# Fitting a minibinder to the loops of Immunity protein 8

This site on Immunity protein 8, from Bacteroidota, poses a mixed chemical problem. Its loops present an aromatic ring among positively charged and small polar side chains, so a binder must cover a greasy surface while accommodating neighbours that prefer water.

Target sequence: MEDLIERVWEHSQNNPEGFTLNLETLRPVKFGISVAYFETQNSHDKESLEKVISHALRHEKIVGGWLNYGNGKFYFDSVRIFKNSELEEAIEFAKDNEQLKIYDLTNLKEINIAKG

Starting binder, 85 residues: QTEEEKAFEDLVELVNLLIKKKGVEALKKVAKKNPIYAKDFEIMIEEYEKTGGKPIKAESLPEIEKNPDKMVLMMQGVQKELDAQ

In silico complex, binder last:
């Protein structure tokens, strides 16, 4: 039964600008700071989405999707959501997962991690 | 419980962080910036003062409506004050 893959795929088609989805409730996540787990992402095919969903189900059960404007490809990520009070923890998790950017869902902005 | 209830708990934790880092006067300043949420933050300030300065508990604030749009504005206001300076 791959209804979950089809539901997330359909959700991505309806939200081409990006989304963050709770796999247990199938509702958008509107609050918090989203940080992707370290993984090789593959754009927009169901095989790569299946792997992302499998990872998320073993972890936080949250999937994110985002459009890379530089190459026009849509990527899926398994993500962890931190409370807005946990920005320092989110930054540390991002560094542990080699992420250069994290997304504040509440304030609708990217936060850059590596600058100097 | 509900996503709205979880969001409210997160908001209260963000408020507690602001108070810890900048004092309750910072929250009073946030309360004055937008009449939409002024009363809600005043309720939180009153609770903080009533307990003698202990961290605010979400369950102690049943009178605050857990409206998602208002909570977004509240969190944005608190975050702006946390980022100030």
């Amino acid at each position: 039964m791959e209804d979950l893959i089809e539901r997330v795929w359909e959700h991505s088609q309806n939200n081409p600008e990006g989304f963050t989805l709770n796999l247990e409730t199938l509702r958008p996540v509107k609050f918090g700071i989203s940080v992707a787990y370290f993984e090789t992402q593959n754009s927009h095919d169901k095989e790569s989405l299946e792997k992302v969903i499998s990872h998320a189900l073993r972890h936080e059960k949250i999937v994110g999707g985002w459009l890379n404007y530089g190459n026009g490809k849509f990527y899926f990520d398994s993500v962890r959501i931190f409370k807005n009070s946990e920005l320092e923890e989110a930054i540390e998790f991002a560094k542990d997962n080699e992420q250069l950017k994290i997304y504040d869902l509440t304030n609708l902005k990217e936060i850059n991690i590596a600058k100097g | 419980q509900t996503e709205e209830e979880k969001a409210f708990e997160d908001l209260v934790e963000l408020v507690n962080l602001l108070i810890k880092k900048k004092g309750v006067e910072a929250l009073k300043k946030v309360a004055k910036k937008n009449p939409i949420y002024a009363k809600d933050f005043e309720i939180m300030i009153e609770e903080y003062e009533k307990t003698g300065g202990k961290p605010i508990k979400a369950e102690s604030l049943p009178e605050i409506e857990k409206n998602p749009d208002k909570m977004v504005l509240m969190m944005q206001g608190v975050q702006k004050e946390l980022d100030a300076q």

Binder helix 1 meets target Arg27, Phe31 and Lys83 through Ser85, while helix 4 meets Phe31, Asn84, Thr106 and Asn107. Below, three-letter names denote target residues, and binder residues are spelled out.

All structures and binding outcomes here are computed predictions, not measurements. Each step alters the parent sequence, meaning the best design so far, and only improvements carry forward.

## The Lys30 and Ser85 flanks

Step 1 changes glutamate 13 to proline and proline 68 to glutamate. The old glutamate forms a salt bridge with target Lys83, and the old proline grazes Phe31. With these changes, the binder is predicted to bind much more strongly, and both enter the parent sequence.

Glutamate 68 lies against Lys30 and Phe31 and pairs with the lysine's charge. Proline 13 only brushes Ser85, and helix 1 loses its salt bridges to Lys83 and Arg27. The new charge pair plausibly outweighs those losses, though neither change is tested alone.

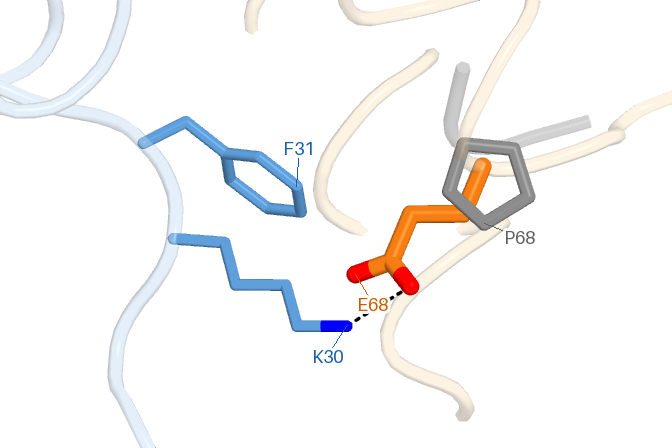
Proline 68 to glutamate, with the old side chain gray, the new one orange, and target Lys30 and Phe31 blue. In every panel, a dashed line is a polar contact in that particular model; only those that persist from model to model count as bonds in the text.

Step 2 changes glutamate 3 to isoleucine, glutamate 9 to aspartate and leucine 14 to tyrosine. The glutamates skim Phe31 and Lys83, respectively, and the leucine rests on Asn84 and Ser85. The modelled hold becomes far looser, with no reliable placement of the binder. Tyrosine may be too bulky for the leucine's space.

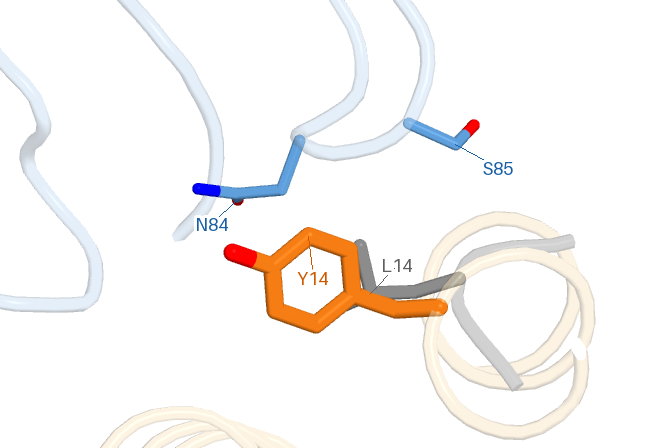
Leucine 14 to tyrosine, beside target Asn84 and Ser85.

## Thr106 and its neighbours

Step 3 changes glutamine 76, which hydrogen-bonds to the backbone of target Thr106, to arginine. Under this change, the interface is expected to become stronger, and the arginine is kept.

It preserves the hydrogen bond and also presses against Thr106, while binder aspartate 69 gains a salt bridge to Lys30. The longer side chain probably helps by covering more surface while still donating a hydrogen bond.

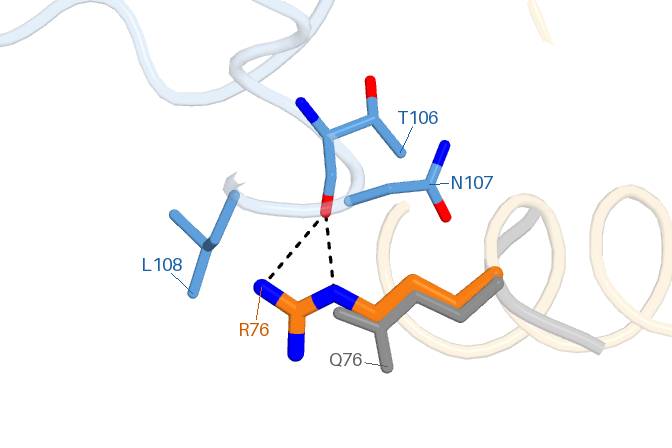
Glutamine 76 to arginine, with target Thr106, Asn107 and Leu108.

Step 4 changes proline 13 to valine, leucine 14 to proline and methionine 75 to valine. The first two sit by Ser85, and the methionine spans Phe31 and Thr106. The combination is predicted to reduce affinity sharply, and no dependable complex emerges. Proline at 14 could distort the helix, and valine lacks methionine's reach.

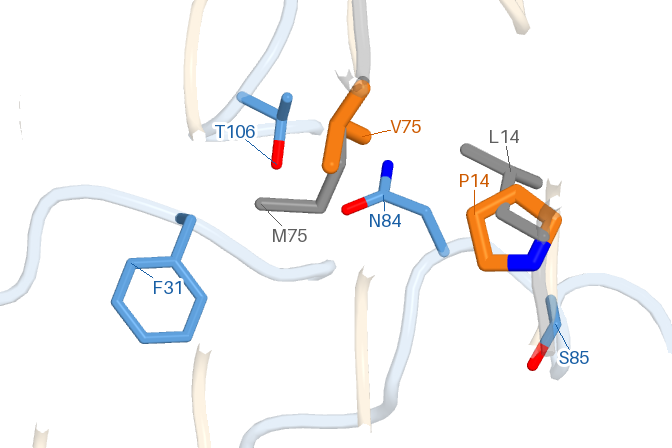
Methionine 75 to valine and leucine 14 to proline, overlaid on the parent's pose near target Phe31, Asn84, Ser85 and Thr106.

Step 5 changes glutamate 3 to serine, aspartate 10 to tyrosine and arginine 76 to tyrosine. The glutamate grazes Asn22, Arg27 and Phe31, the aspartate meets Phe31 and Lys83, and the arginine holds Thr106. In predicted binding, this variant is severely impaired. Its placement is uncertain, but two rigid rings may fit poorly where the charged side chains sat.

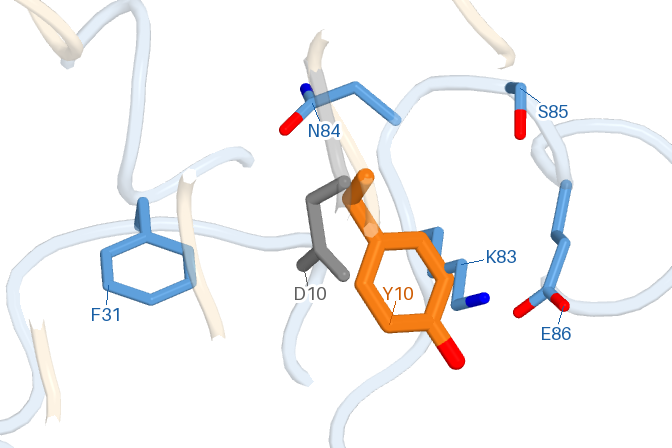
Aspartate 10 to tyrosine, overlaid on the parent's pose near target Phe31 and Lys83.

## The positively charged rim

Step 6 changes lysine 6 to arginine, glutamate 68 to phenylalanine and arginine 76 to alanine. In the parent, these respectively touch Phe31, pair with Arg27 and Lys30, and bond to Thr106. So edited, the binder is expected to bind much less strongly. No trustworthy pose results, perhaps because the salt bridges and the hydrogen bond are removed together.

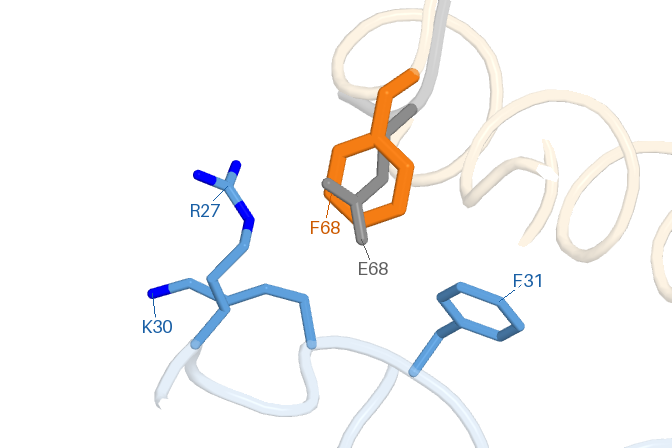
Glutamate 68 to phenylalanine, with target Arg27, Lys30 and Phe31.

Step 7 changes aspartate 10 to isoleucine, leucine 17 to phenylalanine and glutamate 68 to lysine. The leucine brushes Ser85, while both acids adjoin Phe31 and positive target residues. This leaves the computed hold far looser and the pose unresolved. Lysine at 68 would likely be repelled by Arg27 and Lys30.

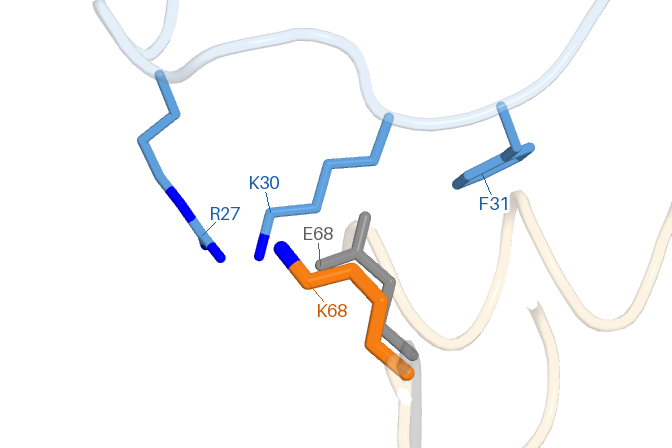
Glutamate 68 to lysine, overlaid on the parent's pose near target Arg27, Lys30 and Phe31.

Step 8 changes glutamate 9 to glutamine and leucine 17 to asparagine. The originals make only glancing contact with Lys83 and Ser85, respectively. The modelled interface becomes much weaker, with no settled arrangement. Such light contacts do not explain so large a loss.

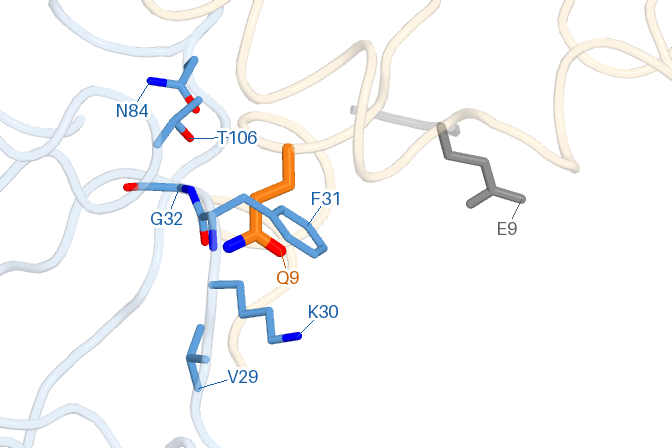
Glutamate 9 to glutamine, overlaid on the parent's pose with target Lys30, Phe31 and Asn84.

## Around the Phe31 ring

Step 9 changes alanine 7 to glutamate, aspartate 10 to glutamate and glutamate 68 to isoleucine. All three originals touch target Phe31. The set is predicted to reduce affinity greatly, and the new contacts cannot be assigned. Crowding the ring with a charge while removing a partner for Lys30 may be responsible.

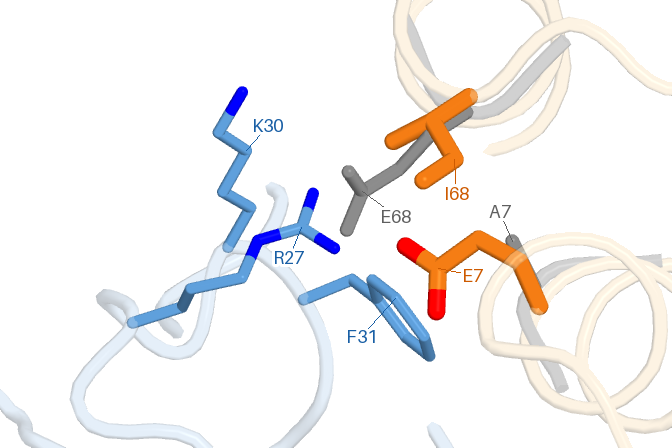
Glutamate 68 to isoleucine and alanine 7 to glutamate, overlaid on the parent's pose near target Arg27, Lys30 and Phe31.

Step 10 changes alanine 7 to threonine and methionine 75 to valine, replacing two residues that lie against Phe31. Computed binding is badly impaired, with no clear docking position. Both replacements branch close to the backbone, which may suit neither the helices nor the space around the ring.

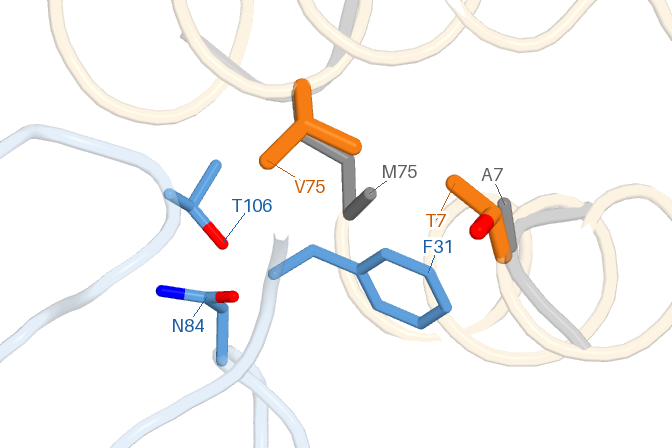
Methionine 75 to valine and alanine 7 to threonine, overlaid on the parent's pose near target Phe31, Asn84 and Thr106.

Step 11 changes proline 13 to aspartate, phenylalanine 41 to tyrosine and valine 72 to isoleucine. The proline skims Ser85, the phenylalanine in helix 3 has no steady target contact, and the valine touches Phe31. With these changes, the binder is predicted to bind more strongly, and all three carry forward.

Aspartate 13 forms a salt bridge with Lys83, isoleucine 72 reaches both Lys30 and Phe31, and leucine 17 settles onto Ser85. Tyrosine 41 stays out of the interface. Charge pairing, fuller packing and relief of a helical proline could each contribute.

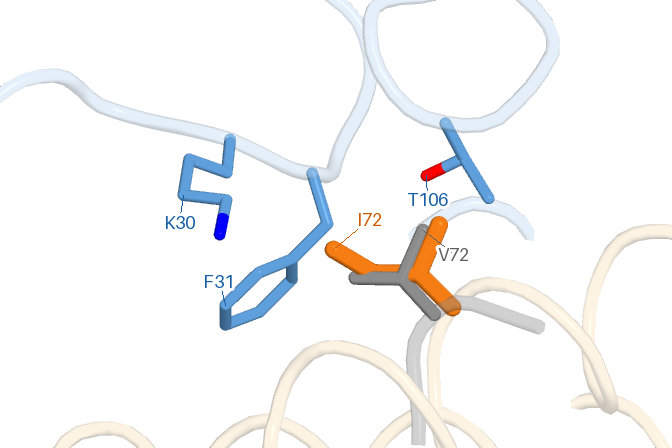
Valine 72 to isoleucine, with target Lys30, Phe31 and Thr106.

Step 12 changes alanine 7 to methionine, aspartate 10 to glutamine and glutamate 68 to glutamine. All border Phe31, and the acids also meet Lys83 and Lys30, respectively. The predicted hold is left far looser.

Positions 7 and 10 keep their partners, but glutamine 68 only grazes Lys30. That lysine also loses aspartate 69 and isoleucine 72, and binder lysine 6 leaves Phe31. Added bulk and lost negative charge may together unseat this patch.

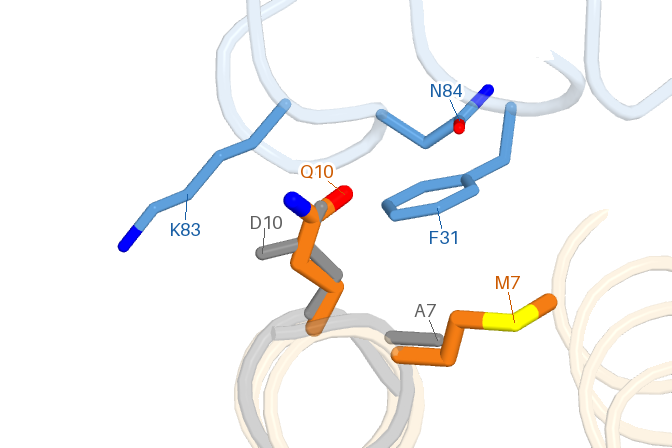
Aspartate 10 to glutamine and alanine 7 to methionine, with target Phe31, Lys83 and Asn84.

Step 13 changes aspartate 10, against Phe31 and Lys83, to glutamine, and leucine 14, against Asn84 and Ser85, to valine. Under this pair, the interface is expected to become much weaker. Both positions retain their partners, and arginine 76 adds contact with Leu108, so the contacts alone offer no explanation.

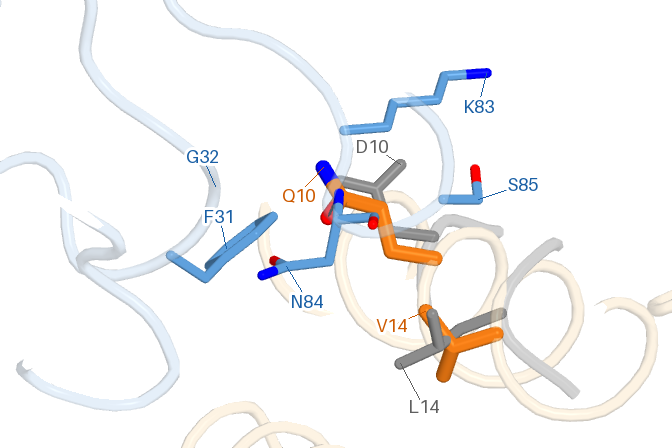
Aspartate 10 to glutamine and leucine 14 to valine, with target Phe31 and Lys83 through Ser85.

Step 14 changes alanine 7 to isoleucine and methionine 75 to leucine, again replacing neighbours of Phe31. Compared with the parent sequence, this is predicted to reduce affinity steeply.

Isoleucine 7 touches the ring, but leucine 75 keeps only Thr106, and binder positions 6, 10 and 68 also lose Phe31. The shape of a hydrophobic side chain seems to matter here, since a larger one can hold its neighbours away.

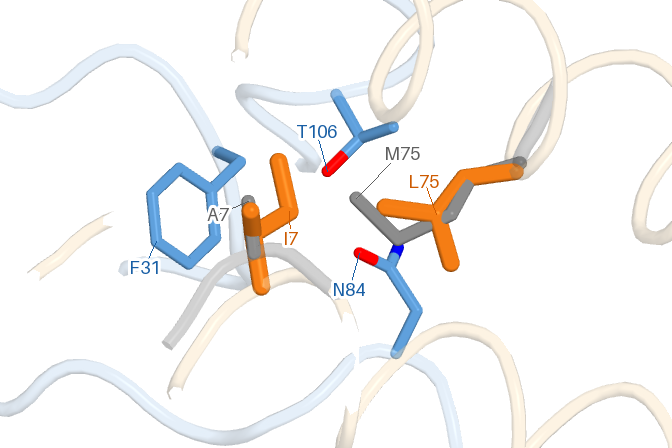
Methionine 75 to leucine and alanine 7 to isoleucine, with target Phe31, Asn84 and Thr106.

Step 15 changes alanine 7 to serine, aspartate 10 to glutamine and isoleucine 72 to valine, all on Phe31. In modelled binding, the variant is impaired. Each position still meets the ring, but valine 72 falls short of Lys30. That gap, the lost charge or serine's polarity could account for the decline.

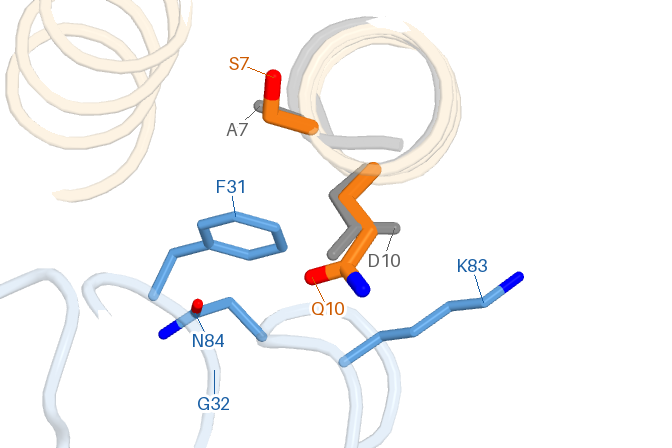
Aspartate 10 to glutamine and alanine 7 to serine, with target Phe31 and Lys83.

Step 16 changes alanine 7 to tyrosine, leucine 17 to glutamate and methionine 75 to tyrosine. The leucine rests on Ser85 and the others on Phe31. This binder is expected to bind far less strongly. It finds no reliable pose, possibly because two new rings crowd the target's own.

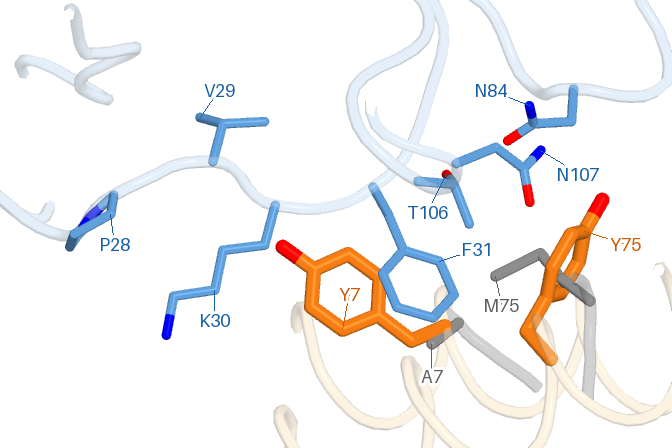
Methionine 75 to tyrosine and alanine 7 to tyrosine, with target Phe31, Asn84 and Thr106.

## A binder loop and the helical face

Step 17 changes isoleucine 36, a loop residue without lasting target contact, to lysine. This leaves the predicted hold about as it was, and the parent sequence stands. Lysine makes no steady contact either, which probably explains the tolerance.

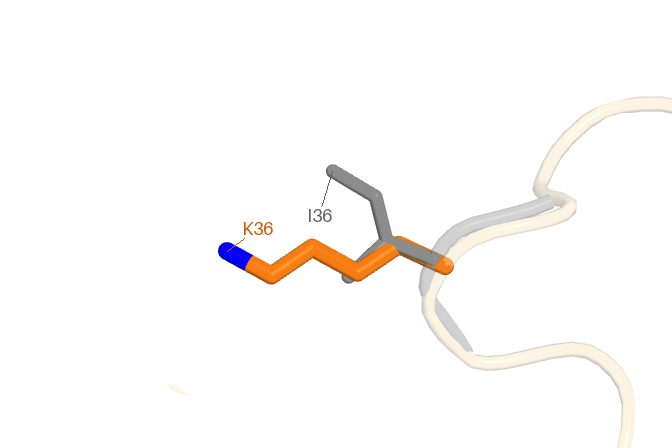
Isoleucine 36 to lysine, with no target residue near enough to draw.

Step 18 changes alanine 7 to glycine, leucine 14 to glutamate and glutamate 68 to histidine. The alanine touches Phe31, the leucine Asn84 and Ser85, and the glutamate Lys30 and Phe31. The computed interface becomes much weaker and its geometry uncertain. Lost nonpolar packing and lost negative charge near Lys30 are plausible causes.

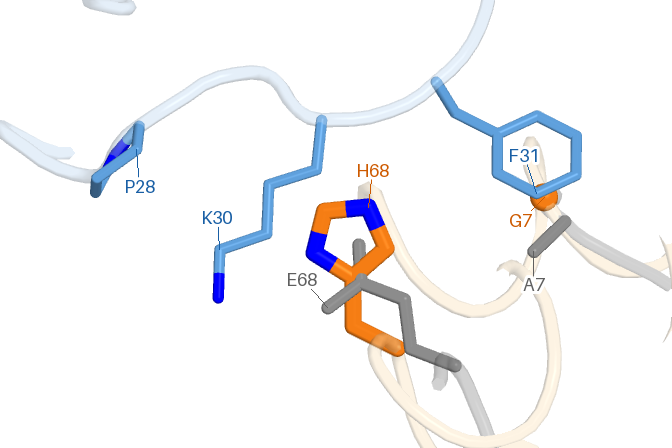
Glutamate 68 to histidine and alanine 7 to glycine, with target Pro28, Lys30 and Phe31.

## The whole interface

The best design comes from step 11: QTEEEKAFEDLVDLVNLLIKKKGVEALKKVAKKNPIYAKDYEIMIEEYEKTGGKPIKAESLPEIEKNEDKMILMMRGVQKELDAQ

It differs from the start by aspartate 13, tyrosine 41, glutamate 68, isoleucine 72 and arginine 76. Its interface is confidently modelled, and its predicted binding is far stronger than the starting binder's.

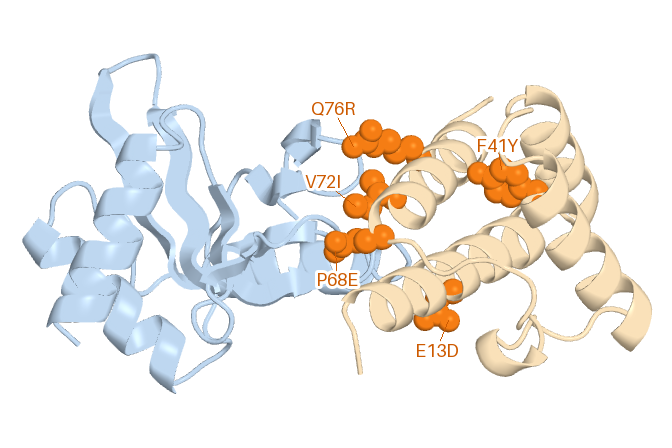
The final complex, with the target pale blue, the binder pale orange and side chains differing from the start as orange spheres.

The predictions favor a close fit around target Phe31, with small alanine at binder position 7, flexible methionine at 75 and isoleucine at 72, bordered by lysine 6. They favor acids facing the target's lysines: positions 68 and 69 at Lys30, and 10 and 13 at Lys83. Leucines 14 and 17 cover the Asn84 and Ser85 loop, while arginine 76 bonds to the Thr106 backbone and joins glutamine 79 against Asn107.

They disfavor variants that crowd Phe31, replace the methionine or those leucines, or remove the acids at 10 and 68. Because those losses all come from combined changes, they say more about each patch than about any single residue.